The site on this target, a peptidase M15A C-terminal domain-containing protein, poses a mixed chemical problem. A helix places nonpolar side chains beside acidic ones, while nearby loops present backbone groups, prolines and further charges. A binder has to cover the nonpolar surface without leaving buried polar groups unpaired.

Target sequence: MNLSPHFTLDELTHTDHRQFDNTPNASEMANLVRLAAFLEDVKTVLGGKPVMINSAFRCKQVNDAVGSRDTSQHRIGCAADIRVPGMTPDEVVKAVRAAGLGYDQIIREFDRWTHISIPNNPEDKPRQQALIIDRSGTRQYA

Starting nanobody (VHH): QVQLVESGGGLVQVGGSLRLSCVVSGSISSGFLMGWYRQAPGKRREMVADIYWSGYALYAGSVKGRFTISRDNAKKTSYLQMNNVKPEDTGVYYCRLISYRTYWGQGTQVTVSS

Here is the predicted structure of the unmutated complex.
Amino acid sequence: MNLSPHFTLDELTHTDHRQFDNTPNASEMANLVRLAAFLEDVKTVLGGKPVMINSAFRCKQVNDAVGSRDTSQHRIGCAADIRVPGMTPDEVVKAVRAAGLGYDQIIREFDRWTHISIPNNPEDKPRQQALIIDRSGTRQYA
Amino acid sequence: QVQLVESGGGLVQVGGSLRLSCVVSGSISSGFLMGWYRQAPGKRREMVADIYWSGYALYAGSVKGRFTISRDNAKKTSYLQMNNVKPEDTGVYYCRLISYRTYWGQGTQVTVSS
Repeated sequence: MNLSPHFTLDELTHTDHRQFDNTPNASEMANLVRLAAFLEDVKTVLGGKPVMINSAFRCKQVNDAVGSRDTSQHRIGCAADIRVPGMTPDEVVKAVRAAGLGYDQIIREFDRWTHISIPNNPEDKPRQQALIIDRSGTRQYA
Repeated sequence: QVQLVESGGGLVQVGGSLRLSCVVSGSISSGFLMGWYRQAPGKRREMVADIYWSGYALYAGSVKGRFTISRDNAKKTSYLQMNNVKPEDTGVYYCRLISYRTYWGQGTQVTVSS
């Protein structure tokens, strides 16, 4: 099922932890629709390059299995971990920030993927938080 | 320095049509999200429609099929075409722009009369 022109429910709910039912509820689904629409803008500002989804929505069981906190925005369908073929995670962070997109959080994670999120509620002001997470820990981007 | 100016509000009869406009002034990066929100007296401000930089639009269930959001990126303008208006559409309509910050217009009153 397409939530937007280029992003499907299947890819936004995909998990390697297939023992768990990773089905969003109604409010989580509404968030995934907003996330998909935002990811269309990410794709556009990256010149239309493919945006690969490593992980997006995580139900509680999946989120626990990956060692993430209950407050993770993945838990409610407001975050995605993405990769863009031909770009490093740092290049993705730089391009999204330069375009002025209204992300809530953007994180260069282990130089392997980019975490990007939208505000938990549509009316919230985006935090515009940019971070680096690697073996040294968490620090401010730039 | 970024300002949002709404226009087109006013009195409209039930079943009628009205077109709202929001013009962005000042310097802003590309890639901004534009939207329309509304607030009736005593209620929370609610989303009406959002239009993304890509042109993809999202609507509140209560206005889907009756309202159409559009944008002209060259003019930095969004439009809300309101068709088949109902009394519950009465309220102050606010333009919203999201980029690295959130900007709100001052609002324009829409009043649906029978």

All structures and affinity changes described here are predicted, with no measurements behind them. Residues are numbered sequentially along each chain, not by an antibody scheme. Each round mutates the template, the best design so far.

At the start, the binder's CDR2 lies against the target helix around Ala37 and Asp41, while CDR1 and CDR3 meet the region around target Gly100. CDR3 also reaches the target loop from Pro122 to Pro126.

## Round 1: position 33

The binder's leucine 33, a CDR1 residue with no stable target contact, is mutated to serine. This is expected to enhance affinity greatly, and the variant becomes the template. Ser33 makes no lasting contact either, but binder Tyr100 gains packing against target Gln128 while binder Ile98 loosens from target Pro126. The benefit may be indirect, perhaps through how the loops settle.

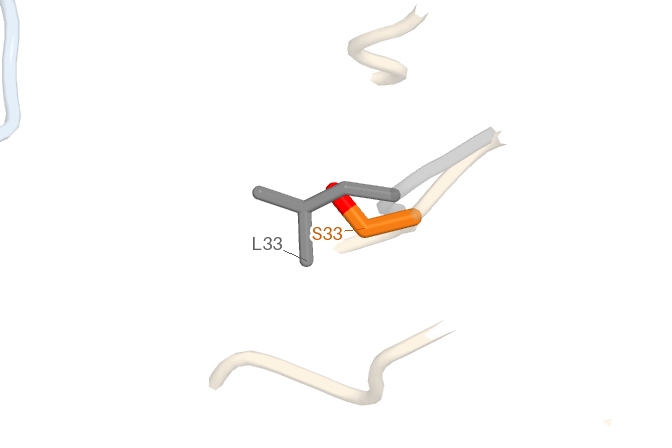
Leucine 33 to serine, with the old side chain gray and the new one orange; target residues, blue in close-ups, are too distant to appear. In every panel, a dashed line is a polar contact in that particular model; a bond that most other predictions lack is treated as absent in the text.

## Round 2: positions 32, 58 and 102

Three mutations come together: phenylalanine 32 to tyrosine, leucine 58 to isoleucine and threonine 102 to isoleucine. Phe32 has no regular partner, Leu58 rests on target Val33 and Ala37, and Thr102 grazes target Lys125 and Pro126. The combination is expected to reduce affinity, so the template stands. Ile102 packs more closely than threonine, but Ile58 nearly loses the helix, possibly because branching near the backbone fits that patch poorly.

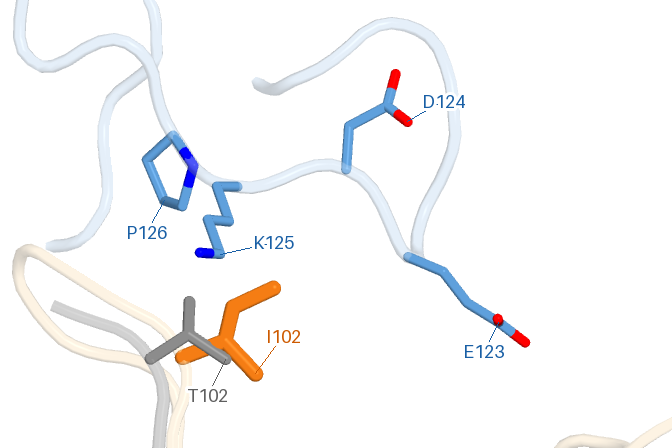
Threonine 102 to isoleucine, beside target Glu123 through Pro126.

## Round 3: positions 30, 101 and 102

Threonine 102 to isoleucine returns with serine 30 to arginine and arginine 101 to glycine. Thr102 skims the target's Lys125 and Pro126, Ser30 brushes its Ala99 and Gly100, and Arg101 has no stable contact. Affinity is expected to be enhanced, and all three are kept.

Arg30 now packs against target Ala99, Ile102 meets target Glu123 and Lys125, and Gly101 lightly touches that same loop. CDR1 gains two hydrogen bonds to the target backbone, although binder Tyr100 loses its backbone bond and packing. Isoleucine may suit the hydrocarbon stems of the charged side chains, but no mutation's share is isolated.

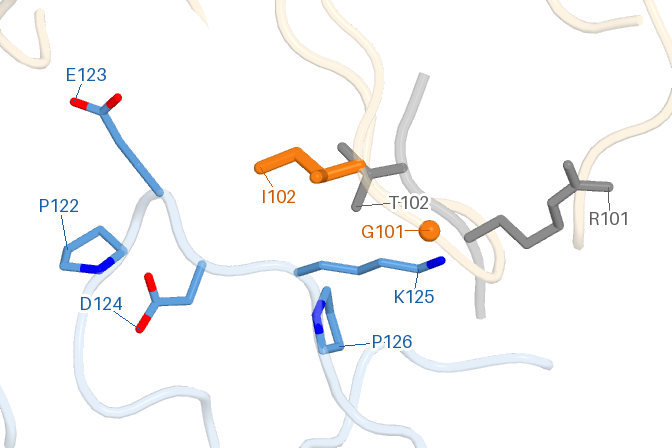
Threonine 102 to isoleucine and arginine 101 to glycine, with target Pro122 through Pro126.

## Round 4: positions 29, 52 and 100

This round changes serine 29 to leucine, tyrosine 52 to glutamine and tyrosine 100 to serine. Ser29 hydrogen-bonds to the backbone of target Gly100, Tyr52 covers target Ala37, Phe38 and Asp41, and Tyr100 grazes target Gly100, Lys125 and Gln128. A large reduction in affinity is expected, and the template is retained. No reliable binding arrangement emerges, so lost aromatic packing on the helix is only a plausible cause.

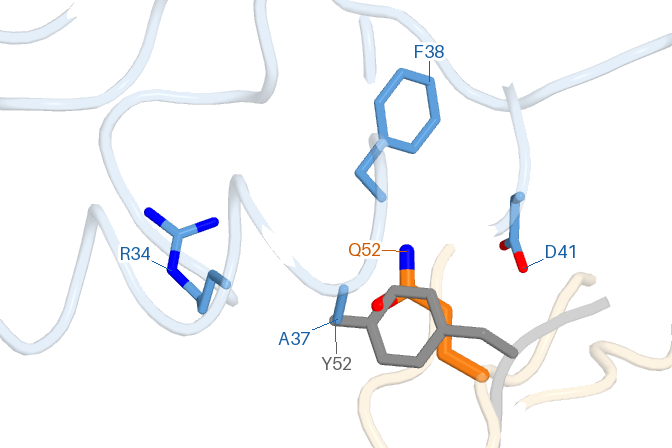
Tyrosine 52 to glutamine, with target Arg34, Ala37, Phe38 and Asp41.

## Round 5: position 52

Tyrosine 52 to methionine alone replaces the CDR2 ring lying on target Ala37, Phe38 and Asp41. It is expected to reduce affinity sharply and is dropped. The nanobody docks differently, with Met52 against target Met1. Hydrophobicity alone appears insufficient here: a flexible chain offers neither tyrosine's broad, rigid face nor its hydroxyl.

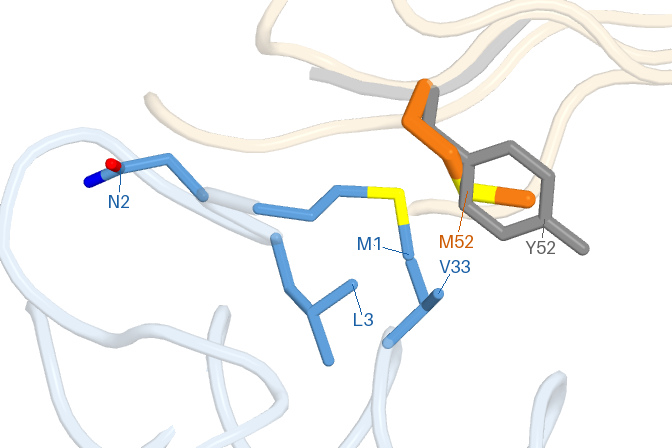
Tyrosine 52 to methionine, with the old binder laid onto the new pose near target Met1, Asn2, Leu3 and Val33.

## Round 6: positions 30, 52 and 101

Arginine 30 to tyrosine and glycine 101 to leucine accompany tyrosine 52 to methionine. In the template, Arg30 contacts target Ala99, Gly101 brushes target Lys125 and Pro126, and Tyr52 lies on the helix. The set is expected to reduce affinity greatly and is discarded. The binder cannot be placed with confidence; losing Tyr52 could suffice, given round 5.

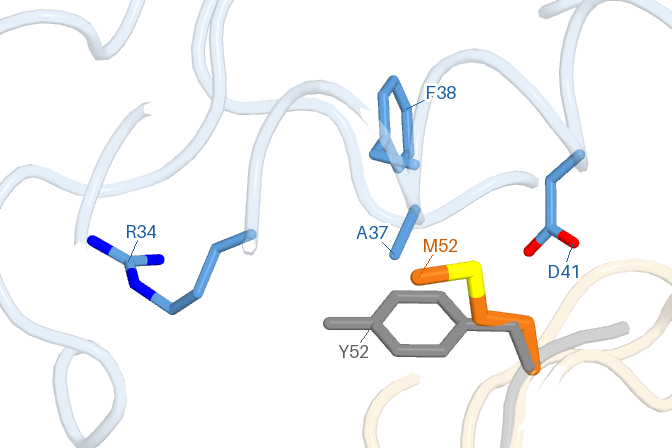
Tyrosine 52 to methionine, with the variant laid onto the earlier pose beside target Arg34, Ala37, Phe38 and Asp41.

## Round 7: positions 32 and 100

The mutations are phenylalanine 32 to tyrosine and tyrosine 100 to arginine. Phe32 lacks a steady partner, and Tyr100 in CDR3 only skims target Gly100, Lys125 and Gln128. The pair is expected to enhance affinity and enters the template.

Arg100 hydrogen-bonds to the backbone of target Arg97, pairs backbones with target Gly100, and packs against that glycine and target Gln128. Binder Ser99 gains bonds to target Gly100 and Gly102, while CDR1 gives up two. Arginine's long reach and multiple donors suit exposed carbonyls, making it the likelier contributor, though Tyr32, still without a stable contact, could act indirectly.

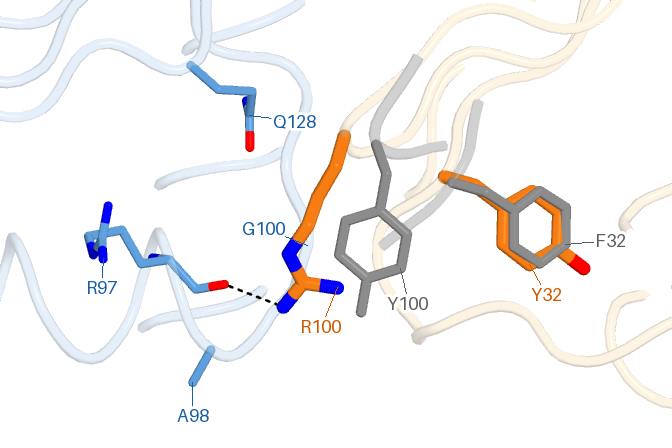
Tyrosine 100 to arginine and phenylalanine 32 to tyrosine, with target Arg97, Ala98, Gly100 and Gln128.

## Round 8: positions 54, 56 and 101

Serine 54 to alanine is combined with tyrosine 56 to phenylalanine and glycine 101 to arginine. Ser54 hydrogen-bonds to target Asp41 and touches Glu40. Tyr56 bonds to the target's Leu3 backbone and covers its Ser4, Pro5 and Ala37, while Gly101 grazes its Pro126. Affinity is expected to be greatly reduced, leaving the template unchanged.

In a different pose, Ala54 meets target Asn2, Phe56 meets target Met1, and Arg101 brushes target Pro122. Removing two hydrogen-bonding hydroxyls probably unseats CDR2.

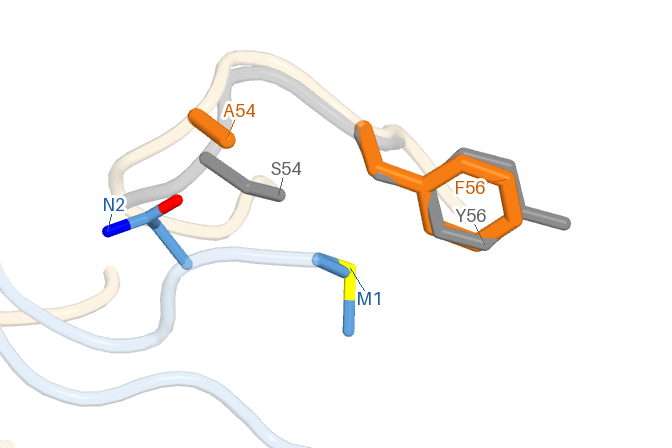
Tyrosine 56 to phenylalanine and serine 54 to alanine, with the old binder laid onto the new pose near target Met1 and Asn2.

## Round 9: positions 58 and 99

Leucine 58 to phenylalanine alters the contact with target Val33 and Ala37, and serine 99 to leucine alters a residue bonded to the backbones of target Gly100 and Gly102. Together they are expected to reduce affinity severely, and neither is kept. No dependable pose is found. Both larger side chains may crowd the interface, and leucine lacks serine's hydroxyl.

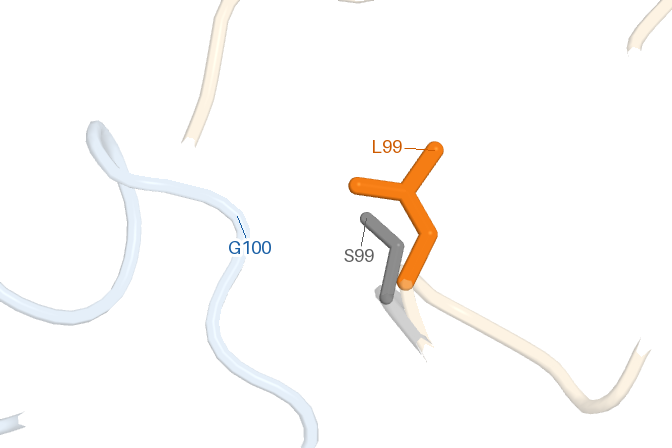
Serine 99 to leucine, with the variant laid onto the earlier pose beside target Gly100.

## Round 10: positions 98 and 100

CDR3 receives isoleucine 98 to threonine and arginine 100 to tyrosine. Ile98 lightly touches target Gly102, Pro122 and Pro126, while Arg100 bonds to target Arg97 and Gly100. Reduced affinity is expected, so the template holds. Thr98 just reaches target Pro126, and Tyr100 packs against target Gly100 without either hydrogen bond. The salt bridge from binder Arg45 to target Glu123 also disappears. This fits a preference for arginine at 100, although threonine may contribute.

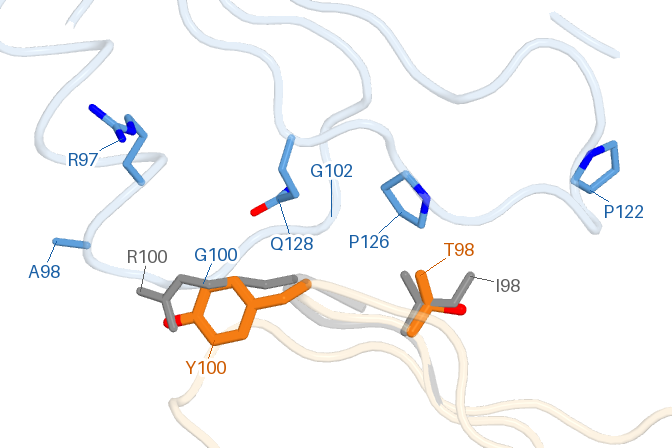
Arginine 100 to tyrosine and isoleucine 98 to threonine, with target residues including Arg97, Gly100, Pro126 and Gln128.

## Round 11: positions 96 and 102

Arginine 96 to leucine is paired with isoleucine 102 to tryptophan. Arg96 hydrogen-bonds to the backbone of target Pro122, and Ile102 lies against target Glu123 and Lys125. These mutations are expected to reduce affinity greatly and are set aside. Leu96 has no stable contact, and Trp102 covers target Asp124, Lys125 and Pro126. New contacts elsewhere apparently fail to offset losses that include the Arg96 bond and the binder's Arg45 salt bridge.

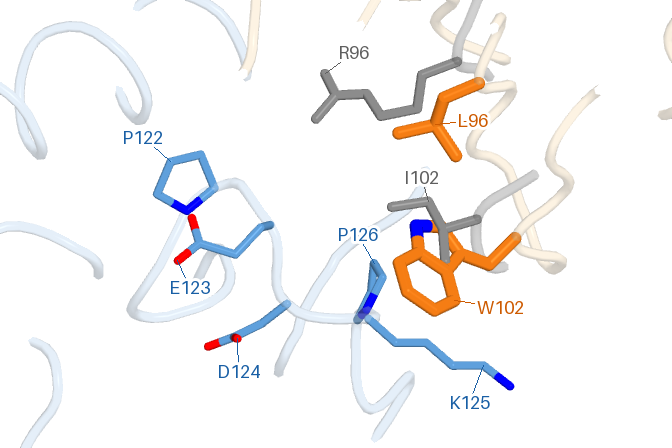
Isoleucine 102 to tryptophan and arginine 96 to leucine, along target Pro122 through Pro126.

## Round 12: positions 31 and 101

Glycine 31 to glutamine and glycine 101 to alanine add side chains in CDR1 and CDR3. Gly31 skims target Ala99, Gly100 and Leu101, and binder Gly101 skims target Pro126. The expected result is a steep reduction in affinity, and the template keeps both glycines.

Gln31 pairs backbones with target Ala99, but Ala101 has no lasting contact, and binder Arg45, Ile102 and Trp104 all release target Glu123. One or both loops may need a backbone shape that glycine adopts most easily.

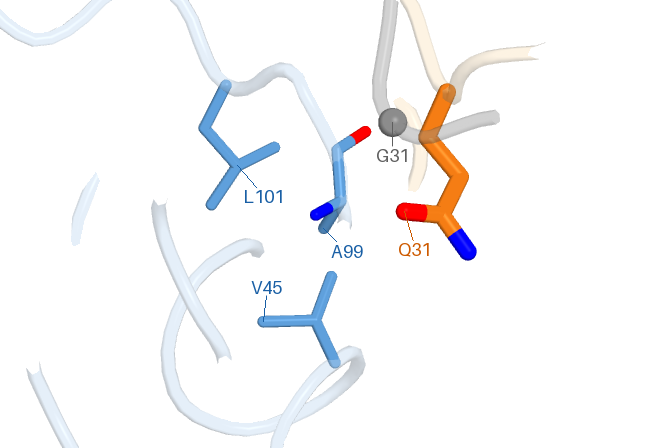
Glycine 31 to glutamine, near target Val45, Ala99 and Leu101.

## Round 13: positions 56, 58 and 101

This variant carries tyrosine 56 to phenylalanine, leucine 58 to arginine and glycine 101 to leucine. Tyr56 bonds to target Leu3, Leu58 covers target Val33 and Ala37, and Gly101 brushes target Pro126. It is expected to reduce affinity and is not adopted. The binder shifts, leaving Phe56 on target Met1, Arg58 without a steady partner and Leu101 grazing target Pro122. A missing hydroxyl and a charge at a nonpolar patch are both plausible causes.

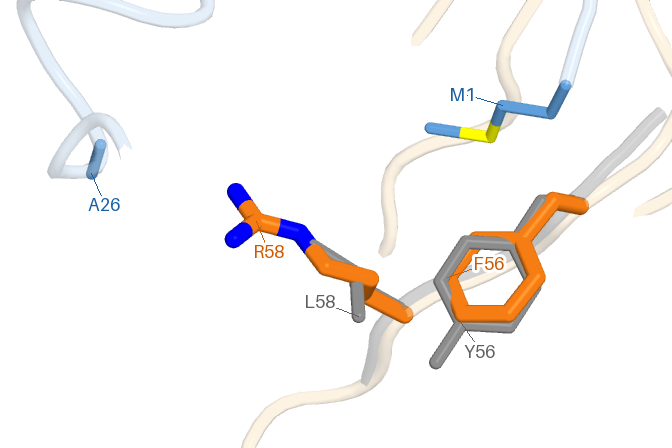
Tyrosine 56 to phenylalanine and leucine 58 to arginine, with the old binder laid onto the new pose near target Met1 and Ala26.

## Round 14: positions 52 and 100

Tyrosine 52 to leucine and arginine 100 to threonine replace, respectively, the ring on the target helix and the residue bonded to target Arg97 and Gly100. They are expected to reduce affinity sharply, so the template remains. The binder reorients, putting Leu52 on target Met1 and Thr100 on target Ala37 and Phe38. Leucine, like methionine, seems a poor substitute for the ring, though its effect is not isolated.

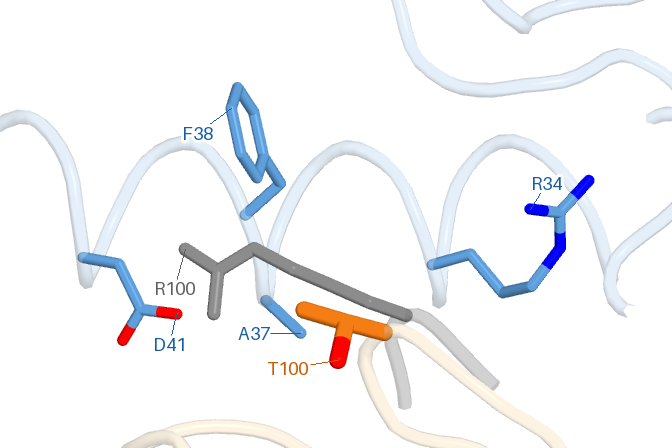
Arginine 100 to threonine, with the old binder laid onto the new pose beside target Arg34, Ala37, Phe38 and Asp41.

## Round 15: positions 31, 56 and 99

Glycine 31 to phenylalanine joins tyrosine 56 to leucine and serine 99 to asparagine. Gly31 grazes target Ala99 through Leu101, Tyr56 bonds to target Leu3, and Ser99 bonds to target Gly100 and Gly102. Greatly reduced affinity is expected, and none is carried forward. In an altered pose, Phe31 has no stable contact, Leu56 meets target Met1, and Asn99 merely brushes the helix. Losing hydrogen bonds in two regions may explain the shift.

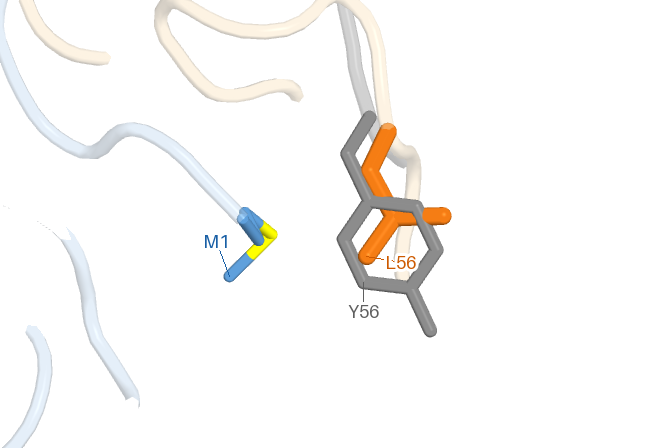
Tyrosine 56 to leucine, with the old binder laid onto the new pose near target Met1.

## What the target favors

The best design is the template from round 7, combining serine 30 to arginine, phenylalanine 32 to tyrosine, leucine 33 to serine, tyrosine 100 to arginine, arginine 101 to glycine and threonine 102 to isoleucine. Its interface is confidently modelled, and its predicted affinity is far above the starting nanobody's.

Final sequence: QVQLVESGGGLVQVGGSLRLSCVVSGSISRGYSMGWYRQAPGKRREMVADIYWSGYALYAGSVKGRFTISRDNAKKTSYLQMNNVKPEDTGVYYCRLISRGIYWGQGTQVTVSS

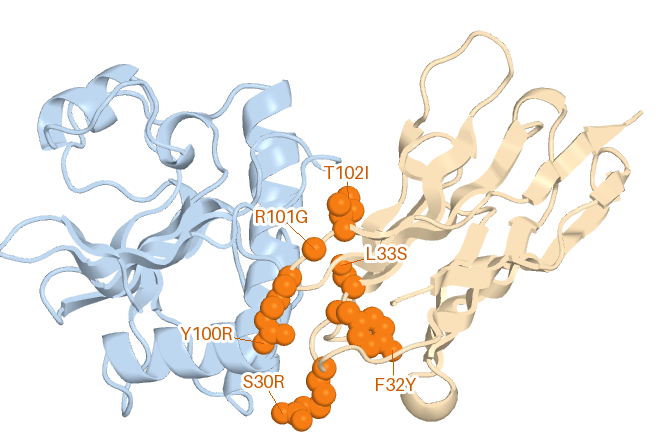
The final complex, with the target pale blue, the binder pale orange and side chains that differ from the start as orange spheres.

On the helix side, the predictions favor an unchanged CDR2: an aromatic Tyr52, hydroxyls on Ser54 and Tyr56 for target Asp41 and the Leu3 backbone, and a nonpolar Leu58. Against the loops, they favor hydrogen-bond donors to the target backbone at binder Arg96, Ser99 and Arg100. Binder Ile102 and framework residues Tyr37, Arg45 and Trp104 surround target Glu123.

The predictions also prefer serine to leucine at binder position 33 and, less certainly, glycine at 31 and 101. They argue against replacing Tyr52, removing the CDR2 hydroxyls, shortening the CDR3 arginines, or adding bulk at 58 and 99. Of these cautions, only the first rests on a mutation tested alone.